Reading the interface between a minibinder and a carrier domain

A leucine sits near the start of a helix, a greasy side chain just after an aspartate and a serine. It belongs to the target, a carrier domain-containing protein from Streptomycetaceae, and begins a hydrophobic strip bordered by polar and mostly acidic residues.

Target sequence: MPVTAYPGLVAFIADKAEIPIEEVDPERTLEDLSLDSLTLIEIALYIQRAYGIEVPEGDLVLGQKLSEWAAYLDERSGR

The starting design is a helical minibinder of 82 residues: SMLLRALSTLFLWSKKLYDGWSSNQRRRFQRMFIDVGQEIAEDTSSPRKRRQTESLVKRVEKDGSLETIEKAHEEIVRIMNN

In silico complex, binder last:
């Protein structure tokens, strides 16, 4: 499961959405979790810090599935 | 620095989103920017840079408009890079 490859990100999102980690489903979006664009920015900041990559504005949006977020990280990770 | 990168990320993303935000969202963003700016001020060993940065953060506290935030971002980056 691509989202499970990023447990720190999953935990961060679960905390912001105030739901259990297991409810962070890869087919859901941040909009489905009732998170807003302010939280989107907080997540972008988290990604930059945790994975050492830049996240330009617009690369991630509220309407993307969490599986698409994982694919984004795979593409841009500085592994 | 990581803190300056965080400040720039906040500003650059806000340029695309700010006009669509409610006043509550704009207030939340303003607080986020202020918090990161204050961390930058507390991180520097230069008393002069700290006071200058704190002054700019205070301007944003009084006026959370995008124009004020943009100017504060530019000036804080300049201060910390010199």
């Amino acid at each position: 499961m691509p989202v499970t490859a990023y447990p720190g990100l999953v935990a961060f999102i679960a905390d912001k959405a105030e739901i259990p980690i297991e409810e962070v489903d890869p087919e859901r979006t941040l909009e489905d979790l009732s998170l807003d664009s302010l939280t989107l920015i907080e997540i972008a900041l988290y990604i930059q810090r945790a994975y050492g990559i830049e996240v330009p504005e617009g690369d991630l949006v509220l309407g993307q599935k969490l599986s698409e977020w994982a694919a984004y990280l795979d593409e841009r990770s500085g592994r | 620095s990581m803190l300056l990168r965080a400040l720039s990320t906040l500003f650059l993303w806000s340029k695309k989103l700010y006009d669509g935000w409610s006043s509550n969202q704009r207030r939340r963003f303003q607080r986020m920017f202020i918090d990161v700016g204050q961390e930058i001020a507390e991180d520097t060993s230069s008393p002069r840079k700290r006071r200058q940065t704190e002054s700019l953060v205070k301007r944003v506290e009084k006026d959370g408009s995008l124009e004020t935030i943009e100017k504060a971002h530019e000036e804080i980056v300049r201060i910390m890079n010199n």

The structures and effects on binding described here all come from a structure prediction model, and none was measured in a laboratory. Each mutant alters the binder and is compared with the current lead, the best design up to that point.

What does W13A do? W13, on the binder's first helix, rests against target L40, I41, A44, V55, P56, E57 and L60, and hydrogen bonds to the backbone of V55.

Prediction: The modelled interface deteriorates. Alanine reaches only target I41, and binder T9 and L17 lose packing too. The large ring probably both fills this part of the site and helps seat the helix.

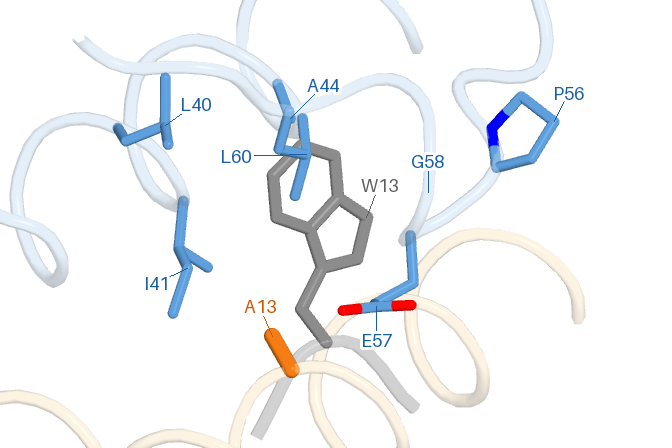
W13A, with the old side chain gray, the new one orange, and target residues including I41, A44 and L60 blue. These views use one predicted model apiece and draw its polar contacts as dashes; the text follows the consensus of the predictions, so the two can differ.

Can a branched side chain replace a ring in W21I? W21, in a binder loop, covers target L38 and I41 and hydrogen bonds to target S37.

Prediction: Computed affinity falls sharply, and the binder can no longer be placed reliably. Isoleucine is hydrophobic but lacks a broad face and a hydrogen bond donor, so greasiness alone seems insufficient here.

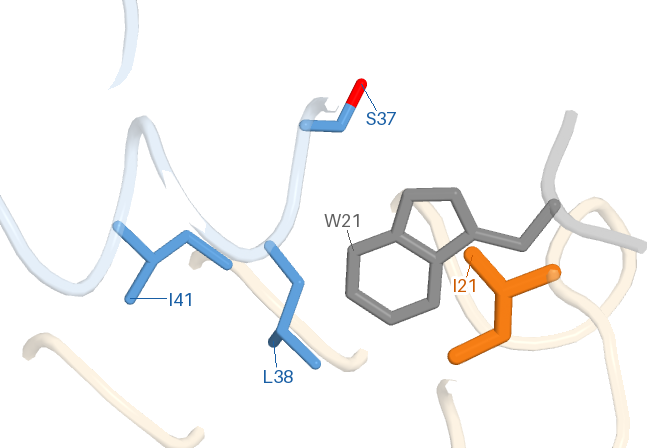
W21I beside target S37, L38 and I41.

How does L12I fare, given that L12, on the first helix, only grazes target E57?

Prediction: Computed binding is essentially unchanged, and the change is not kept. Isoleucine rests against target E57, and binder R28 gains a hydrogen bond to target T39. A hydrocarbon presumably has little to offer an acidic neighbor.

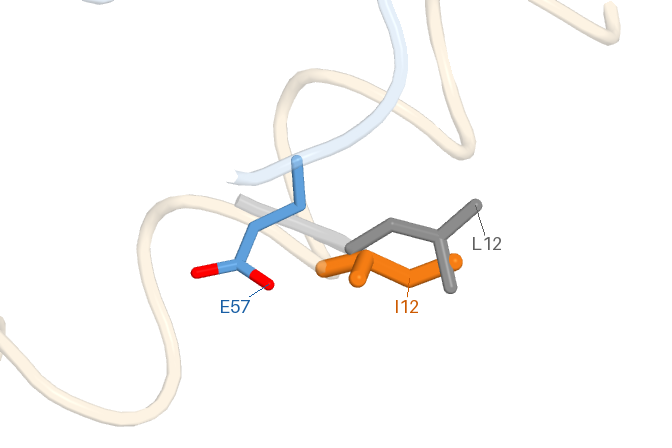
L12I beside target E57.

What follows from F29L? F29 lies on the binder's second helix, against target L38.

Prediction: The change is computed to be neutral, so the starting design stays. Leucine only brushes L38, which suggests that the ring's contact contributes little.

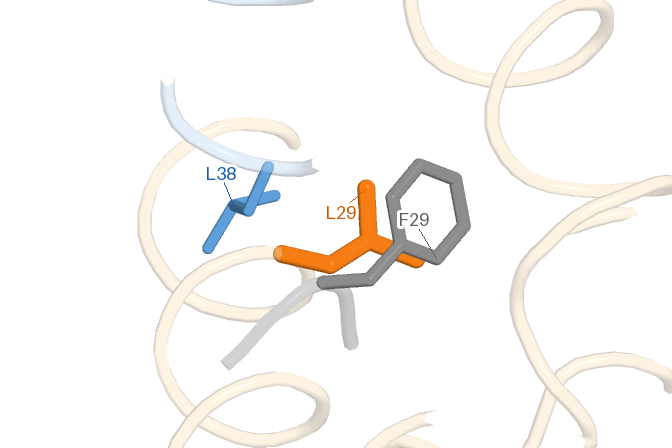
F29L beside target L38.

What happens when A6W+W13L moves tryptophan along the first helix? A6 scarcely reaches target L45, while W13 spreads over the patch around target I41 and V55.

Prediction: Modelled binding is greatly reduced, with no dependable bound arrangement. Leucine cannot make the hydrogen bond to target V55, and the new tryptophan may crowd the interface, but the two effects cannot be separated.

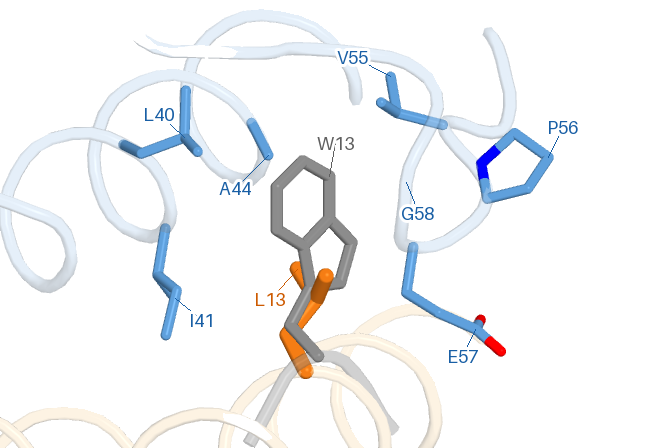
W13L among target residues including I41, A44 and V55.

Does a small polar side chain suit this patch? W13N puts an amide in place of the ring that covers target L40, I41 and A44 and bonds to the V55 backbone.

Prediction: The change is computed to be unfavorable. Asparagine touches only target I41, while binder T9 loses target L45 and binder L17 loses target I41. The amide can donate a hydrogen bond but is probably too short to deliver it.

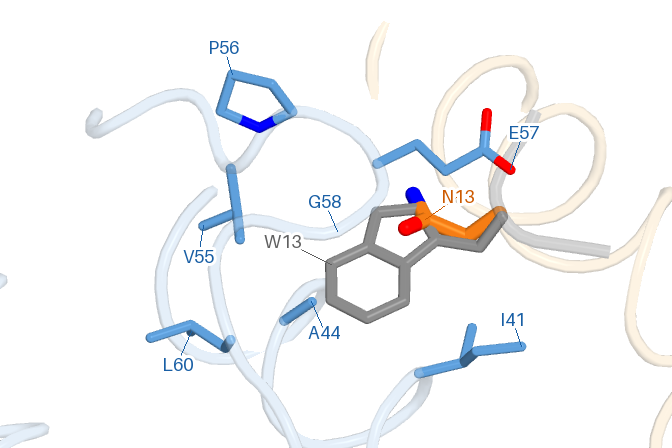
W13N among target residues including I41, V55 and L60.

What about the chemically conservative pair T9S+W21Y? T9, on the first helix, touches target L45 and hydrogen bonds to target Q48. W21 meets target S37, L38 and I41.

Prediction: The modelled interface deteriorates severely, leaving no trustworthy placement. Tyrosine may fail to reproduce tryptophan's shape and donor position, and serine lacks threonine's methyl group. Either or both could be responsible.

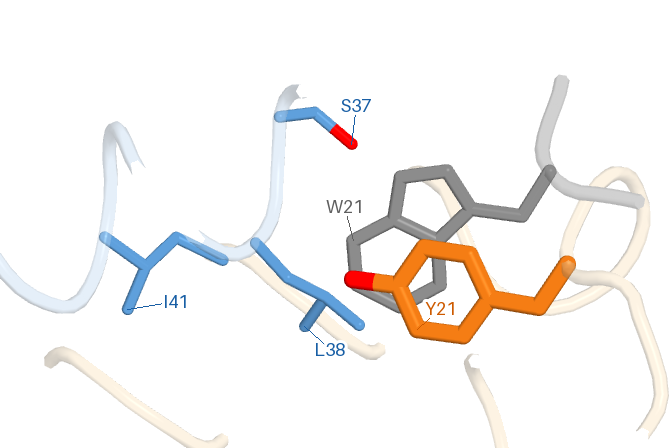
W21Y beside target S37, L38 and I41.

Does S8T matter, when S8 on the first helix has no consistent contact with the target?

Prediction: Computed affinity rises, and this mutant becomes the current lead. Threonine makes no lasting contact either, so the contacts do not explain the gain.

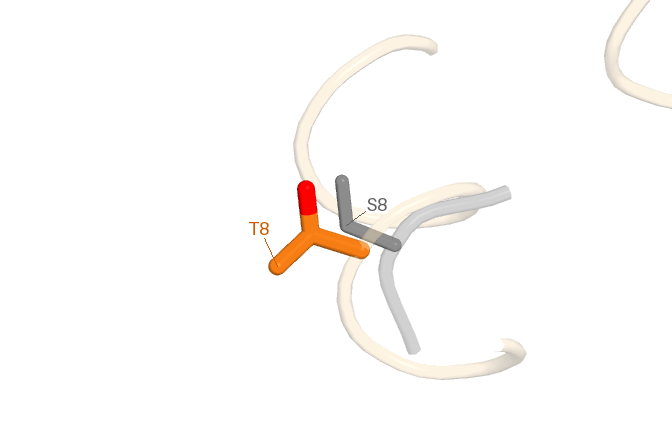
S8T, with no target residue near enough to draw.

How does the second helix respond to R28K+M32G? R28 forms a salt bridge with target D36 and leans on target L38, while M32 lies against target E42.

Prediction: The pair is computed to be strongly unfavorable. Lysine keeps the L38 contact but loses the bridge, and glycine has no stable contact. A new salt bridge from binder E39 to target R49 does not compensate. Lysine's shorter reach, lost packing and glycine's tendency to loosen helices could all contribute.

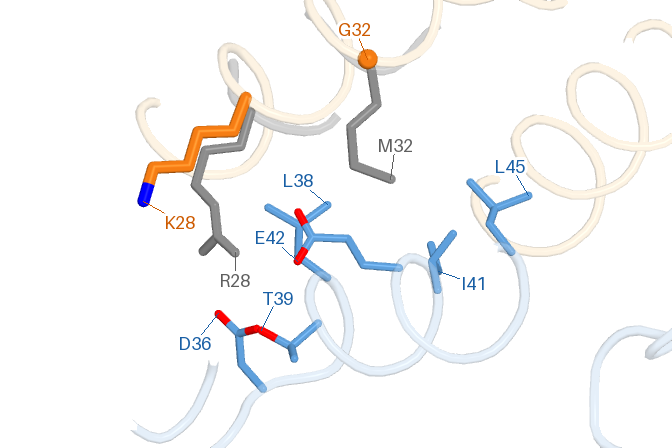
R28K+M32G facing target residues including D36, L38 and E42.

What does A6Q do on the first helix, where alanine makes only glancing contact with target L45?

Prediction: The modelled interface improves, and A6Q joins S8T in the current lead. Glutamine lies along target L45 and R49 and hydrogen bonds to target Q48 and the L45 backbone. Binder M2 also meets target Q48, and binder R5 meets target E54. The longer side chain probably spans a gap, bringing its amide to polar partners.

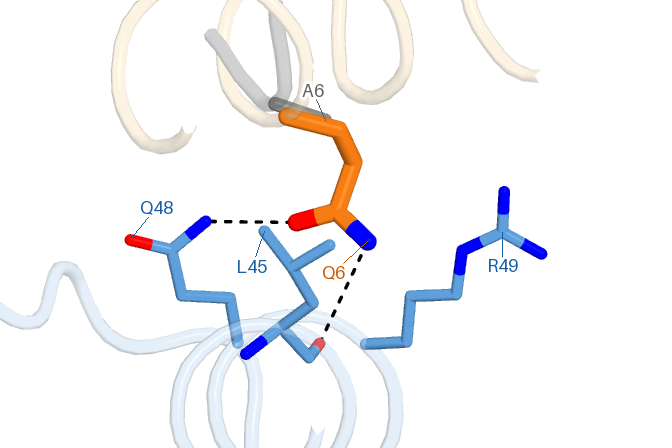
A6Q beside target L45, Q48 and R49.

Does the kind of positive charge matter in K16R? K16, on the first helix, rests against target E57.

Prediction: Modelled binding stays about level, and lysine is retained. Arginine keeps the contact and adds a salt bridge to E57, but an ion pair at the rim may gain little over contact with water.

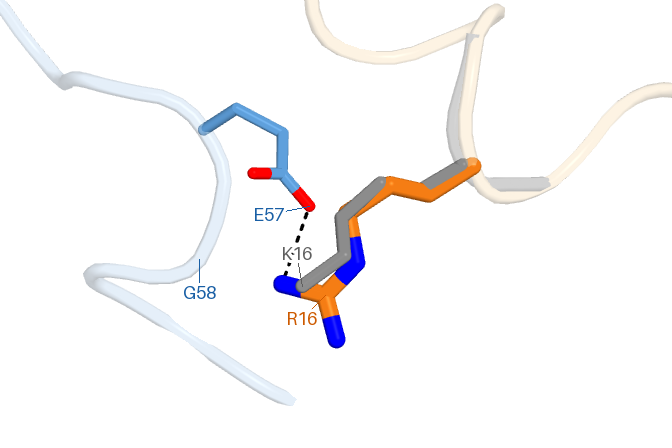
K16R beside target E57 and G58.

What comes of L3P+W13R? L3, near the start of the first helix, just brushes target R49. W13 still covers its broad patch and bonds to the target's V55 backbone.

Prediction: Computed binding is improved, and both changes enter the current lead. Proline has no regular target contact. Arginine packs only against target I41 but preserves the V55 hydrogen bond. Binder Q6 gains a hydrogen bond to target R49, while binder R5, T9 and L17 lose some packing. Unlike alanine or asparagine, arginine seems long enough to reach the backbone, and its charge may suit the acidic surroundings. Proline could also reshape the helix start, so neither change can take the credit alone.

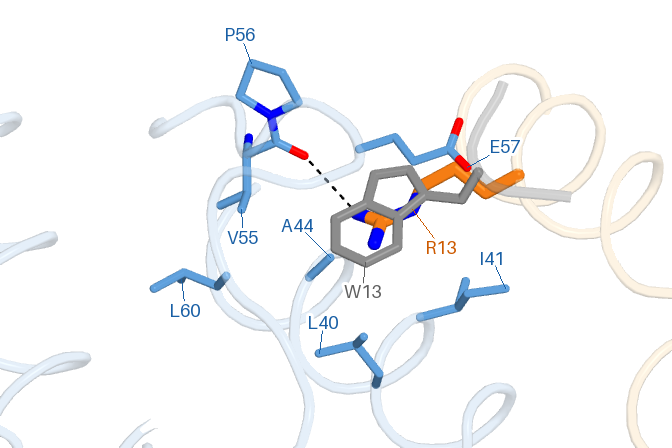
W13R among target residues including I41, V55 and E57.

What does a positive charge next door do in L12R? In the current lead, L12 has no persistent target contact.

Prediction: Computed affinity holds steady, and leucine stays. Arginine finds no partner either, suggesting that extra positive charge is not enough by itself.

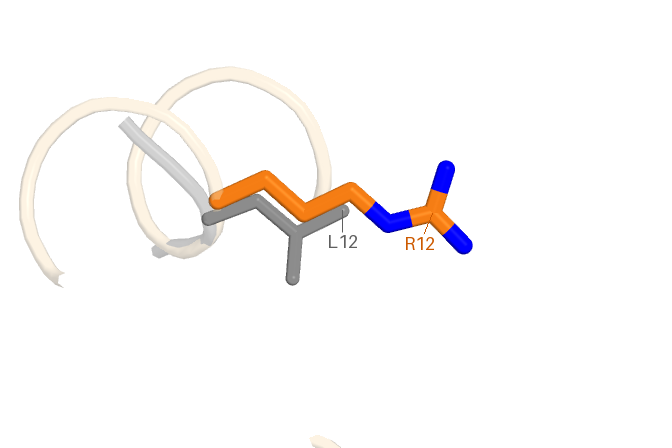
L12R, with no target residue within drawing range.

How does K16R+R28M fare? K16 now forms a salt bridge with target E57. R28 bridges to target D36 and E42, hydrogen bonds to target T39 and leans on target L38.

Prediction: Modelled affinity falls steeply, although binder T9 regains packing against target Q48. The new arginine keeps the E57 bridge, but methionine retains only the L38 contact. Since K16R alone is neutral in an earlier lead, losing the polar network of R28 is the likelier cause, though R28M is not tested alone.

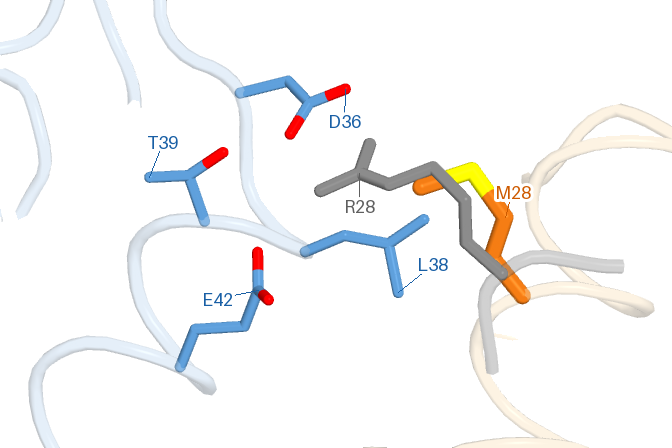
R28M facing target D36, L38, T39 and E42.

Does reversing a charge with R59E have an effect? R59 sits on the binder's third helix without a stable target partner.

Prediction: Computed binding is about the same, and the change is dropped. Glutamate also stays out of contact, probably too remote for its charge to matter.

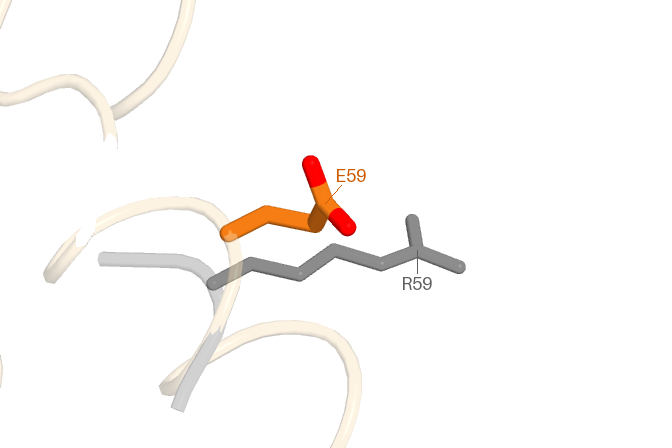
R59E, with no target residue close enough to show.

What happens with M32V, which shortens a second-helix side chain touching target L38 and E42?

Prediction: The change is computed to be roughly neutral and is not adopted. Valine keeps only E42. Binder F29 gains contact with target L38 and binder R13 with target E57, while binder T9 loses its bond to target Q48 and binder L10 leaves target L45. These shifts may cancel.

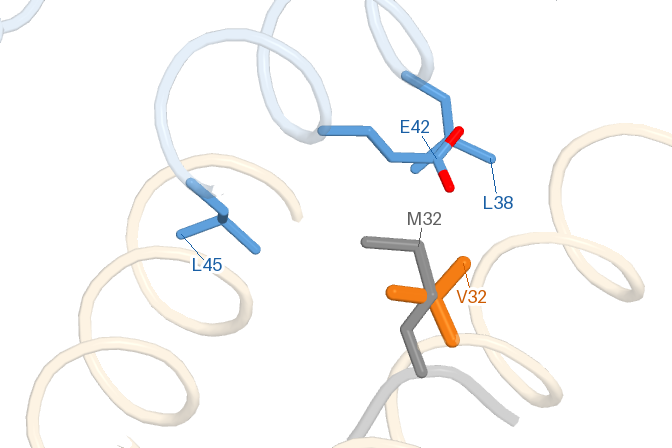
M32V beside target L38, E42 and L45.

What does trimming the first helix with L17A do? L17 lightly touches target S37 and I41.

Prediction: Modelled affinity hardly moves, and the current lead stands. Alanine gives up those faint contacts, which apparently add little.

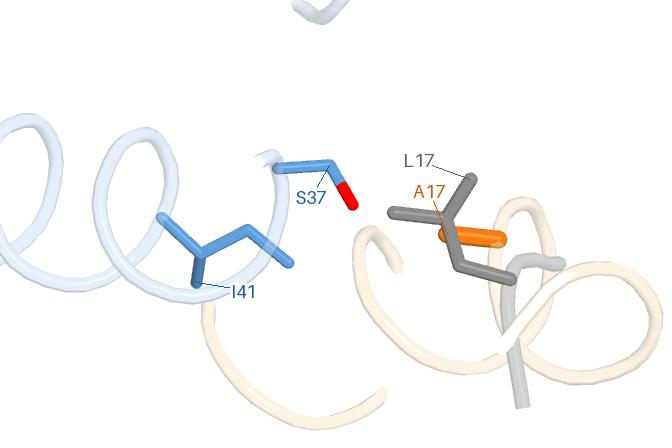
L17A beside target S37 and I41.

Does side-chain shape matter in L10I? L10, on the first helix, sits against target L45.

Prediction: Computed binding is reduced. Isoleucine still meets L45, but binder M2 loses contact with target R49 and binder T9 loses its hydrogen bond to target Q48. Branching closer to the backbone may nudge the helix out of position.

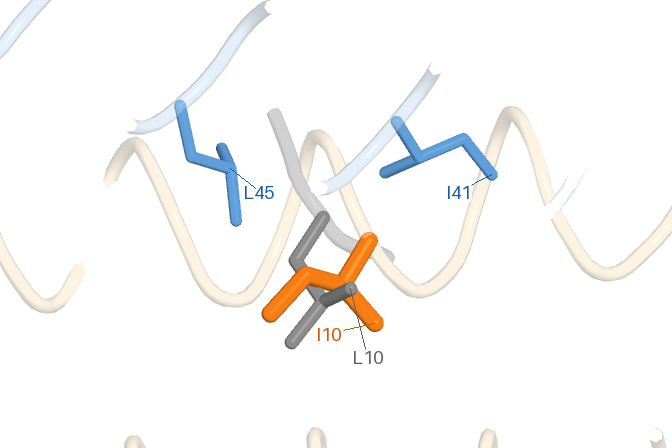
L10I beside target I41 and L45.

The best design overall carries L3P+A6Q+S8T+W13R. Its predicted binding is greatly improved over the start, and its interface is modelled with confidence.

Final sequence: SMPLRQLTTLFLRSKKLYDGWSSNQRRRFQRMFIDVGQEIAEDTSSPRKRRQTESLVKRVEKDGSLETIEKAHEEIVRIMNN

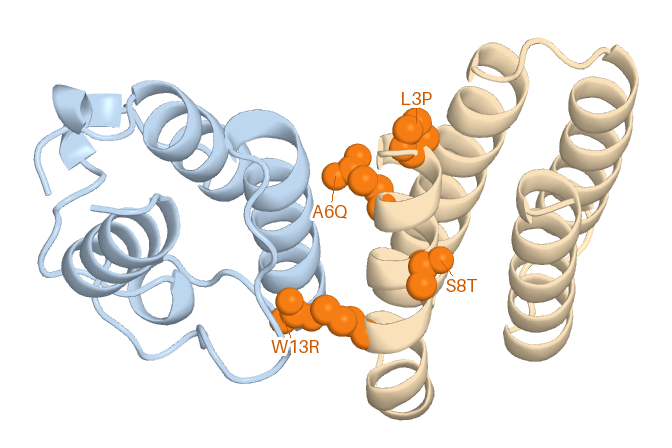
The final complex, with the target pale blue, the binder pale orange and the changed side chains as orange spheres.

The predictions favor a binder that covers the target's hydrophobic strip of L38, I41 and L45 and secures its edges with polar side chains. At one end, they favor tryptophan at binder position 21, covering target L38 and I41 while bonding to S37, and arginine at 28, engaging target D36, T39 and E42. At the other, they favor glutamine at 6 for target L45, Q48 and R49, with leucine at 10 and threonine at 9 alongside. Binder position 13 appears to need a long hydrogen bond donor that reaches the target's V55 backbone, either tryptophan or arginine, the latter seen only together with proline at 3. Threonine at 8 is favored for reasons the contacts do not reveal.

Salt bridges from binder R5, K16 and E39 to target E54, E57 and R49, respectively, line the rim, while binder positions 12, 17, 29 and 59 tolerate the changes tried and 32 accepts valine. The predictions argue against short side chains at 13 and isoleucine at 10 or 21. On the less direct evidence of paired changes, they also discourage replacing R28, putting glycine at 32 or exchanging W21 for tyrosine.